User: The target is a Rid family hydrolase from Alphaproteobacteria.

Target sequence: MTSQLKAIVPAGMEGAGPAYGFAPGRVAGGFLFVAGQIGMDRNGNLGQTVQEQASMALNNLELVLKEAGCTLADVVVLNTFHVGDCTTVNEWFLPLKKDIFPAPYPAWTSMGITSLAIPGVLIEISAIAEMPNMRAG

Starting minibinder: SLEGMSEEERRKELKKRAEEVFEKAKKLAREKFKDDPEKMEEVVEYLEKDIKLVRAGNYGKPNFAKIRHAAGGPPPELERLLEEAFDIIRELQ

Co-folded model of the target and the binder:
Amino acid sequence: MTSQLKAIVPAGMEGAGPAYGFAPGRVAGGFLFVAGQIGMDRNGNLGQTVQEQASMALNNLELVLKEAGCTLADVVVLNTFHVGDCTTVNEWFLPLKKDIFPAPYPAWTSMGITSLAIPGVLIEISAIAEMPNMRAG
Amino acid sequence: SLEGMSEEERRKELKKRAEEVFEKAKKLAREKFKDDPEKMEEVVEYLEKDIKLVRAGNYGKPNFAKIRHAAGGPPPELERLLEEAFDIIRELQ
């Protein structure tokens, strides 16, 4: 089990590998590595505000976590990438994130960026989770 | 039991279970937040939105992040119900 490398592909994300050459999640070394999630639904529709996109991106992150048998509590690293007016983003995103990810909280990096790869995307969220059966006591 | 059901019957049963879990979450929220009416009303409002979405067969935009935020980090019993609802919605998507 622990020596296997596998891709984690929730239903609706099957195109990531063939179309774009990435896995939504990869399990290696006792960790789940979650590729950046954005505020887009299964039909390709973006959230209309950055707040809506953040909620959708968090939902998509949870889909990858659940497919791997993880929960939000298993997230140990969180990276968030914010397009646009990043001077105020943490006034709304920080309390949201703090309510989503329970103590002892992930190691969090947040930064402002010029753009993301798909037009109209305003936030991208990647994560690393510890697999439940590899968690040190 | 979902064993032996057609896909249509299975989806109907999952839809019913999702509604039941969200309704149970509403009842729990009213109890757990009875001393904070603004929080209680916000949490219940988002749960009611998700019940309406489930009834409409619309599974693409659930409000789990908003519910968790409205709850100020949900107590464990509420989080357990949200995780259960999430699993059912994931199956229906």

Model: All structures and binding effects discussed here are computed predictions, not measurements.

User: What happens on changing the binder's lysine 61 to phenylalanine?

Model: This loop lysine only grazes the target's Asp41 and Met56. The modelled interface deteriorates sharply, leaving no reliable pose. Such light contacts don't explain the loss, though a rigid ring may fit poorly where a flexible, charged chain sat.

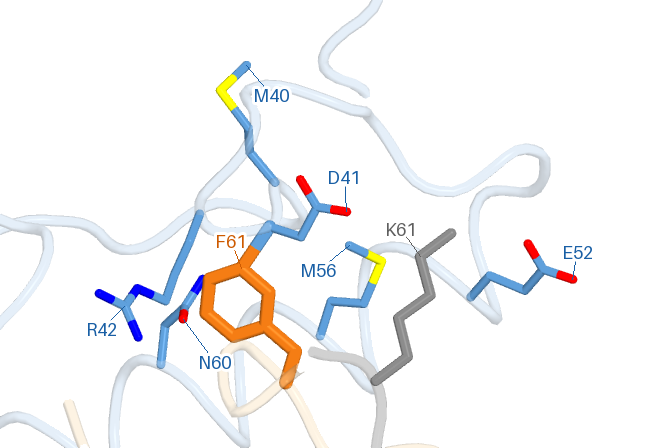
Lysine 61 to phenylalanine near the target's Asp41, Glu52 and Met56, with the old side chain gray, the new one orange and target residues blue. The close-ups each come from a single predicted structure, whose polar contacts are dashed; the text counts only contacts that most of the models share.

User: And aspartate 87 to proline?

Model: Asp87, in the binder's fourth helix, forms a salt bridge with the target's Lys66. The design underperforms badly in silico and cannot be placed with confidence. Proline removes the charge and probably also distorts the helix.

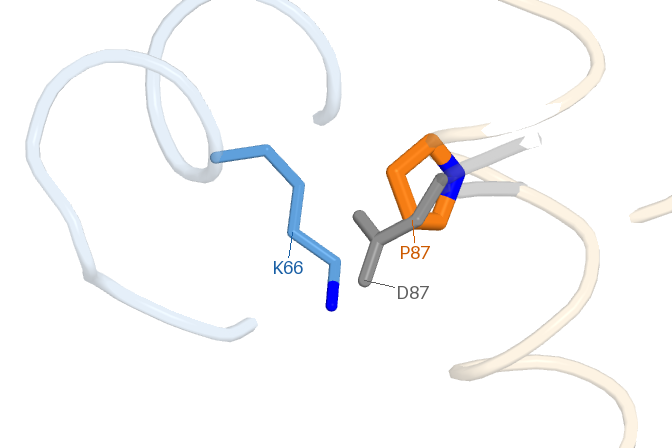
Aspartate 87 to proline, overlaid on the earlier pose, with the target's Lys66.

User: What about the binder's own lysine 66 to aspartate?

Model: It sits in the third helix, brushing the target's Ser55. Computed binding falls steeply. Asp66 hydrogen-bonds to Ser55, while the binder's Lys61 pairs with target Glu52 and its His69 rests against target Asp99. These gains don't account for the result; a negative charge near Glu52 may be unfavorable.

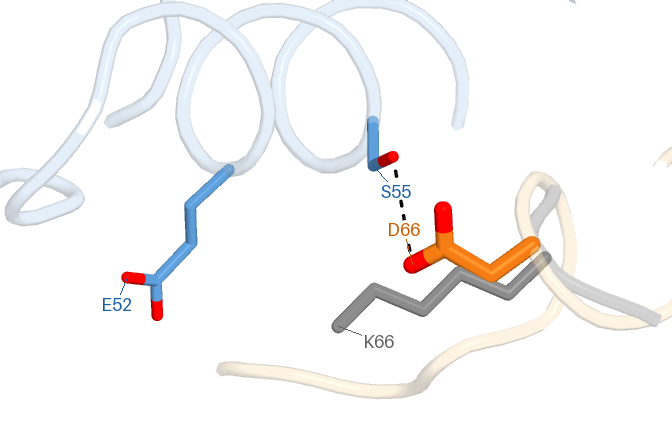
Lysine 66 to aspartate, with the target's Glu52 and Ser55.

User: How does arginine 68 to isoleucine fare?

Model: From the third helix, Arg68 makes a salt bridge with the target's Glu62 and lies against its Leu72 and Ile100. The substitution is predicted to be very harmful, with no dependable pose. Isoleucine is hydrophobic like those last two neighbors, but cannot pair with the glutamate.

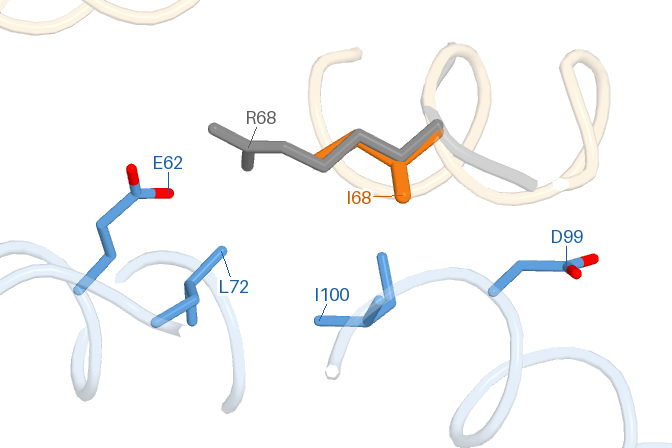
Arginine 68 to isoleucine, overlaid on the earlier pose, with the target's Glu62, Leu72 and Ile100.

User: Next is phenylalanine 86 to tyrosine.

Model: This fourth-helix ring nestles among the target's Asn59, Glu62, Leu63 and Lys66. The modelled interface deteriorates greatly, and the binder's position becomes uncertain. Tyrosine adds only a hydroxyl, which suggests a site with no room or hydrogen-bond partner for it.

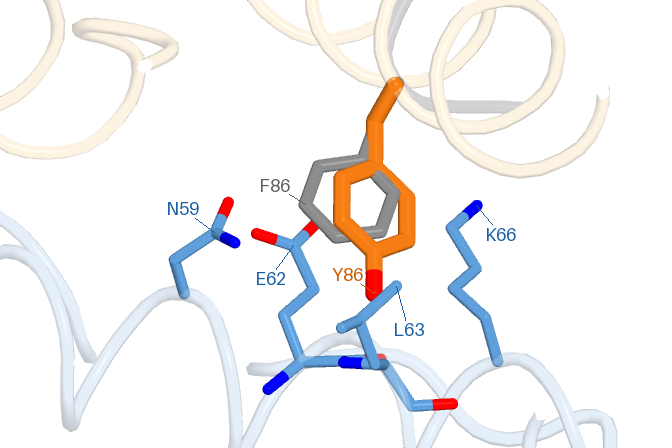
Phenylalanine 86 to tyrosine, overlaid on the earlier pose, with the target's Asn59, Glu62, Leu63 and Lys66.

User: What does arginine 68 to lysine do?

Model: Again the arginine's contacts with target Glu62, Leu72 and Ile100 are at stake. The design heavily underperforms in silico, without a credible pose. Since neither lysine nor isoleucine substitutes well, the site probably needs arginine's reach and broad guanidinium group, beyond charge or hydrophobicity alone.

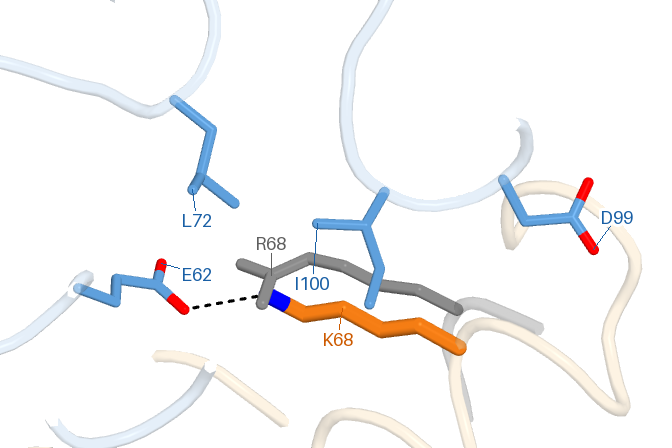
Arginine 68 to lysine, with the target's Glu62, Leu72 and Ile100.

User: And glutamine 93 to phenylalanine?

Model: The binder's last residue leans on the target's Arg42 and makes a backbone hydrogen bond to it. Computed binding goes down. Phe93 keeps the bond but packs against target Leu63 instead. The backbones of binder Gly60 and Pro62 bond to target Asn59, and binder Ala65 trades target Ser55 for Ile100. The binder seems to shift, but the contacts give no clear cause for the decline.

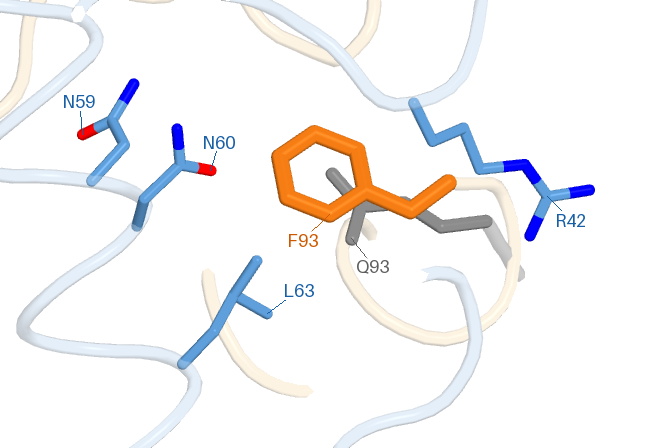
Glutamine 93 to phenylalanine, with the target's Arg42, Asn59 and Leu63.

User: How about aspartate 87 to asparagine?

Model: This is the aspartate paired with the target's Lys66. The substitution is predicted to be strongly harmful, and no trustworthy pose emerges. Asparagine has nearly the same shape but is neutral, so, together with proline, it points to the negative charge as what matters.

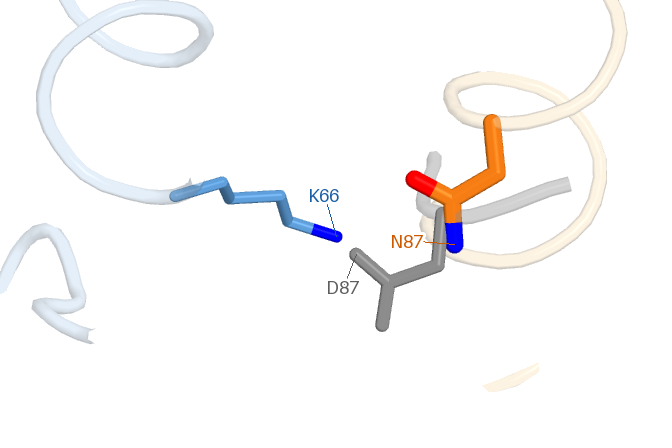
Aspartate 87 to asparagine, with the target's Lys66.

User: What follows from the binder's lysine 66 to arginine?

Model: The lysine has just its faint contact with target Ser55. The modelled interface deteriorates severely, with no well-defined placement. The contacts don't say why, but with aspartate also doing poorly, the sign of the charge is unlikely to be the whole explanation.

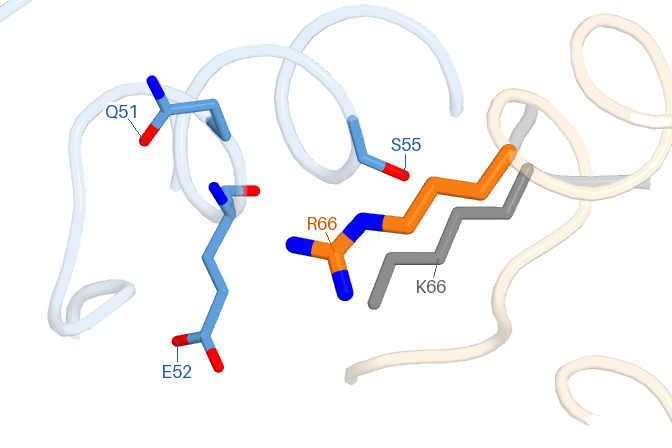
Lysine 66 to arginine, with the target's Gln51, Glu52 and Ser55.

User: And alanine 65 to leucine?

Model: Ala65, in the third helix, sits against the target's Ser55 and Leu58. Computed binding drops a long way, and the pose is unreliable. The helices probably approach too closely here to admit leucine.

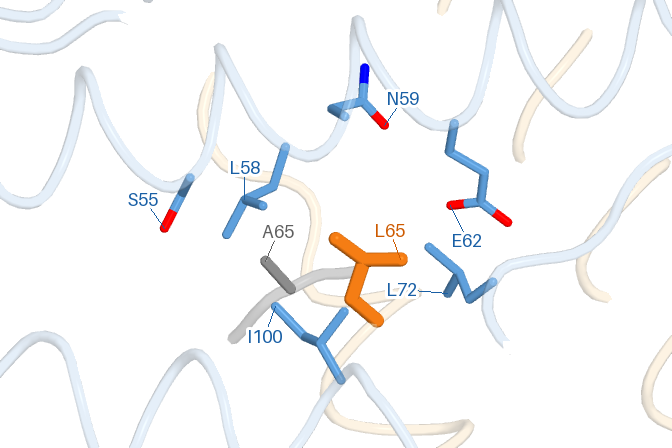
Alanine 65 to leucine, with the target's Ser55, Leu58 and Ile100.

User: What about glycine 72 to tryptophan?

Model: This loop glycine lightly touches the target's Asp99. The design underperforms by a wide margin in silico and finds no convincing pose. Tryptophan may collide with the target, or the loop may need backbone angles that favor glycine.

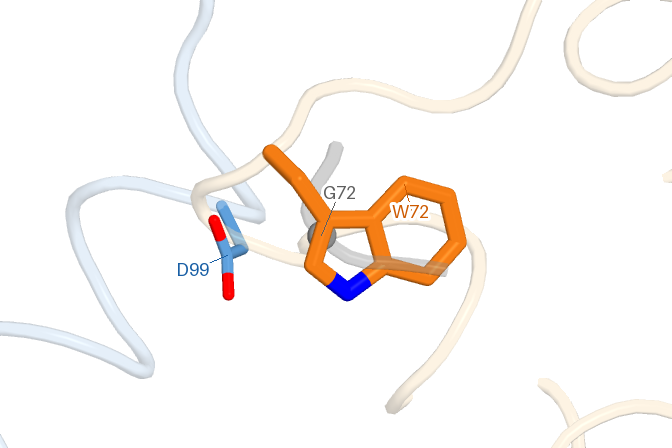
Glycine 72 to tryptophan, overlaid on the earlier pose, with the target's Asp99.

User: How does alanine 65 to glutamate turn out?

Model: The alanine's methyl group meets target Ser55 and Leu58. The substitution is predicted to be very harmful, leaving the placement unresolved. Both a hydrophobic and a charged replacement do badly, so size is the likely shared problem. The starting design remains the current lead.

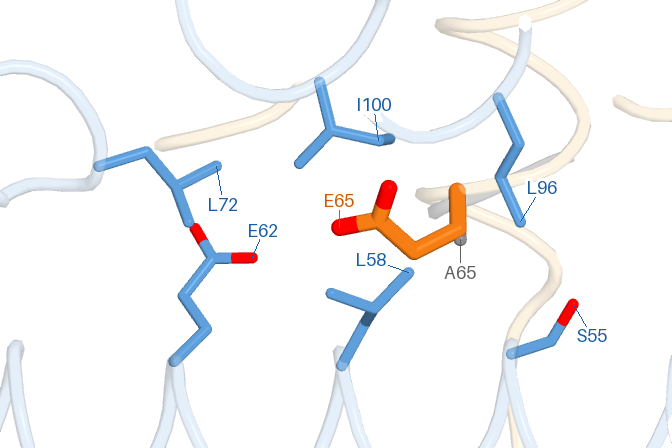
Alanine 65 to glutamate, overlaid on the earlier pose, with the target's Ser55, Leu58 and Glu62.

User: And proline 62 to leucine?

Model: This loop proline makes only glancing contact with the target's Asn59. The modelled interface improves greatly, and this design becomes the current lead. The backbones of binder Leu62 and Gly60 hydrogen-bond to Asn59, while binder Lys61 settles against target Met56 and binder Gln93 against target Leu63. Removing proline frees a backbone NH and may let the loop seat better. Similar Asn59 bonds appeared with Phe93, however, so they are probably only part of the reason.

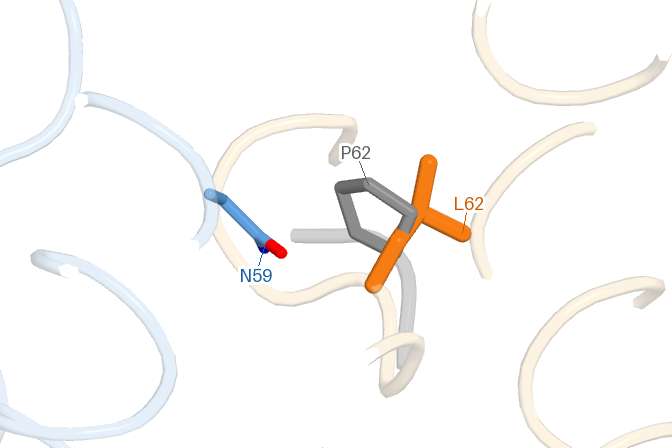
Proline 62 to leucine, with the target's Asn59.

User: With Leu62 in place, what does isoleucine 89 to phenylalanine do?

Model: Ile89, in the fourth helix, has no consistent contact with the target. Computed binding is about level, so the current lead stays. The ring reaches target Asn59 and Leu63, but binder Arg68 loses target Ile100, and binder Gly73 loses its backbone bond to target Asp99. Gains and losses may cancel.

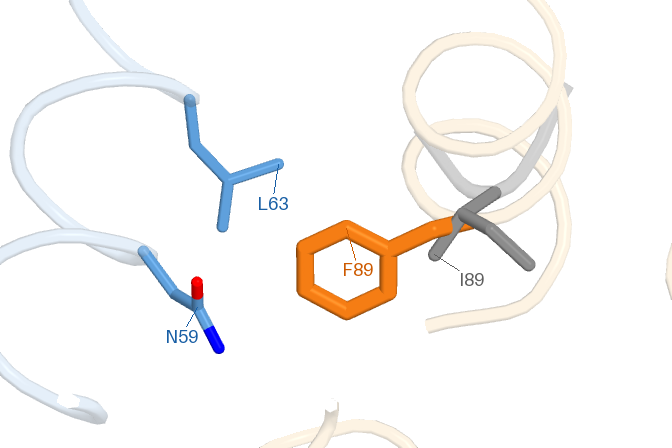
Isoleucine 89 to phenylalanine, with the target's Asn59 and Leu63.

User: And arginine 80 to lysine?

Model: This fourth-helix arginine makes no lasting target contact. The substitution is predicted to be harmless, but is not carried forward. Lysine also stays clear, which likely explains the tolerance, although binder Gln93 slips off target Leu63.

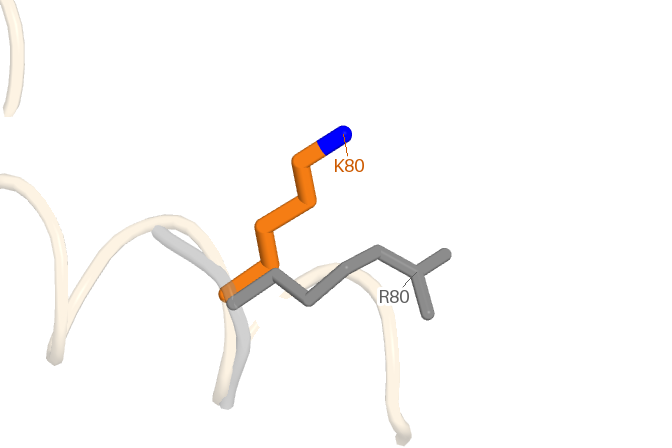
Arginine 80 to lysine, with no target residue close enough to draw.

User: What about the binder's lysine 66 to tyrosine?

Model: In the current lead, the lysine still just skims target Ser55. This design outperforms it in silico and takes its place. Tyr66 packs against the target's Gln51, Ser55 and Leu96 and hydrogen-bonds to the Gln51 backbone, while binder Gln93 loses target Leu63. A neutral ring with a polar tip plausibly covers this partly hydrophobic patch better than charged side chains, though aspartate and arginine were tried without Leu62.

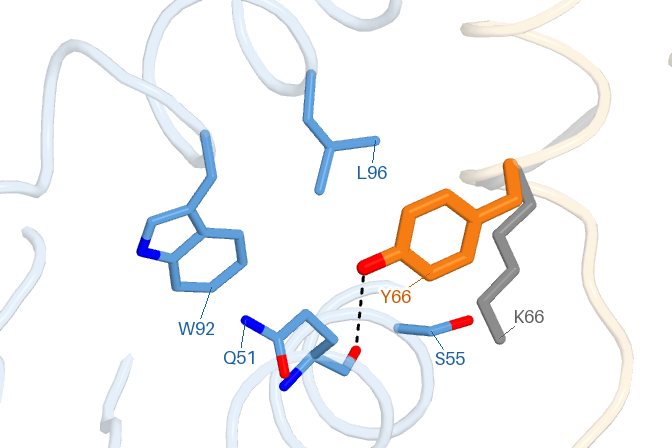
Lysine 66 to tyrosine, with the target's Gln51, Ser55, Trp92 and Leu96.

User: How does glutamate 83 to phenylalanine fare?

Model: Glu83, in the fourth helix, grazes the target's Lys66 and Thr71. The modelled interface deteriorates drastically, with no reliable pose, so the current lead is kept. Those slight contacts leave the cause unclear; the charge may complement that lysine, or the ring may crowd it.

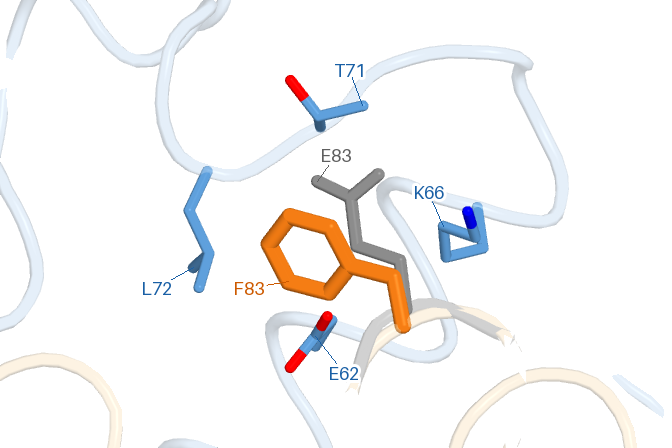
Glutamate 83 to phenylalanine, overlaid on the earlier pose, with the target's Glu62, Lys66 and Thr71.

User: And isoleucine 88 to leucine?

Model: This fourth-helix residue has no stable contact with the target. Computed binding is essentially unchanged, and the current lead stands. Leucine makes no regular contact either, as expected for a conservative swap outside the interface.

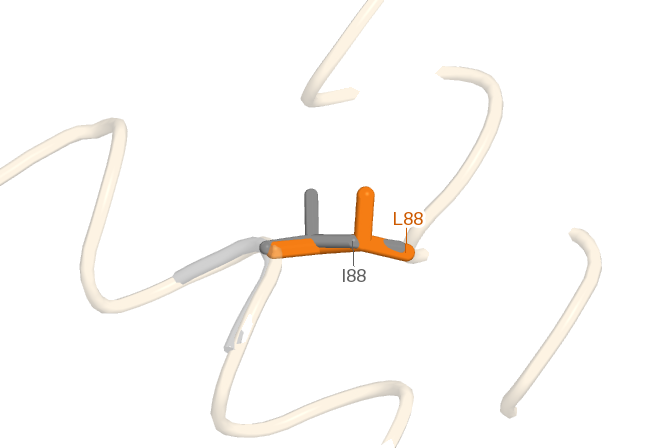
Isoleucine 88 to leucine, with no target residue close enough to draw.

User: Which design comes out best overall?

Model: The one combining proline 62 to leucine and lysine 66 to tyrosine. It far outperforms the start in silico, with a confidently predicted interface.

Final sequence: SLEGMSEEERRKELKKRAEEVFEKAKKLAREKFKDDPEKMEEVVEYLEKDIKLVRAGNYGKLNFAYIRHAAGGPPPELERLLEEAFDIIRELQ

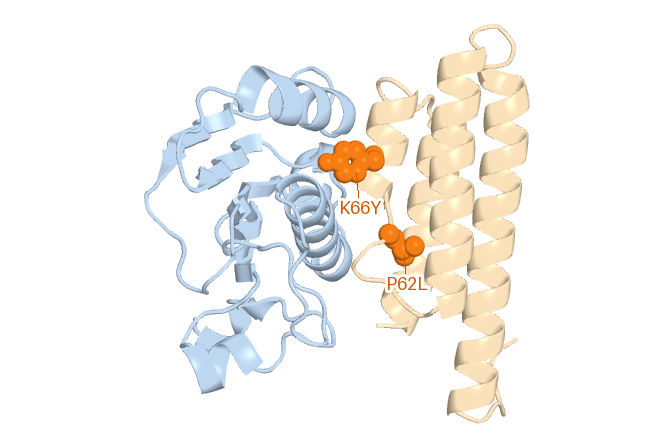
The final complex, with the target pale blue, the binder pale orange and side chains that differ from the start as orange spheres.

User: So what does this target want from a binder?

Model: The predictions favor closely fitted packing supported by matched charges. On the binder's third helix, that means a small residue at 65, tyrosine at 66 against target Gln51, Ser55 and Leu96, and arginine at 68 for target Glu62. Binder His69 adds packing and hydrogen bonds at target Pro95, Leu96 and Asp99. On the fourth helix, they favor phenylalanine at 86 and aspartate at 87 for target Lys66, with Arg90 pairing with target Glu67. His69 and Arg90 are supported only by their contacts, having never been varied.

In the loop before the third helix, the predictions favor leucine over proline at 62, backbone bonds to target Asn59, and lysine at 61 beside target Glu52 and Met56. They disfavor enlarging binder position 65, placing aromatic rings at 61, 72, 83 or 93, and putting aspartate or arginine at 66. Even conservative swaps at 68, 86 and 87 are predicted to be costly, whereas those at 80 and 88, outside the interface, make little difference.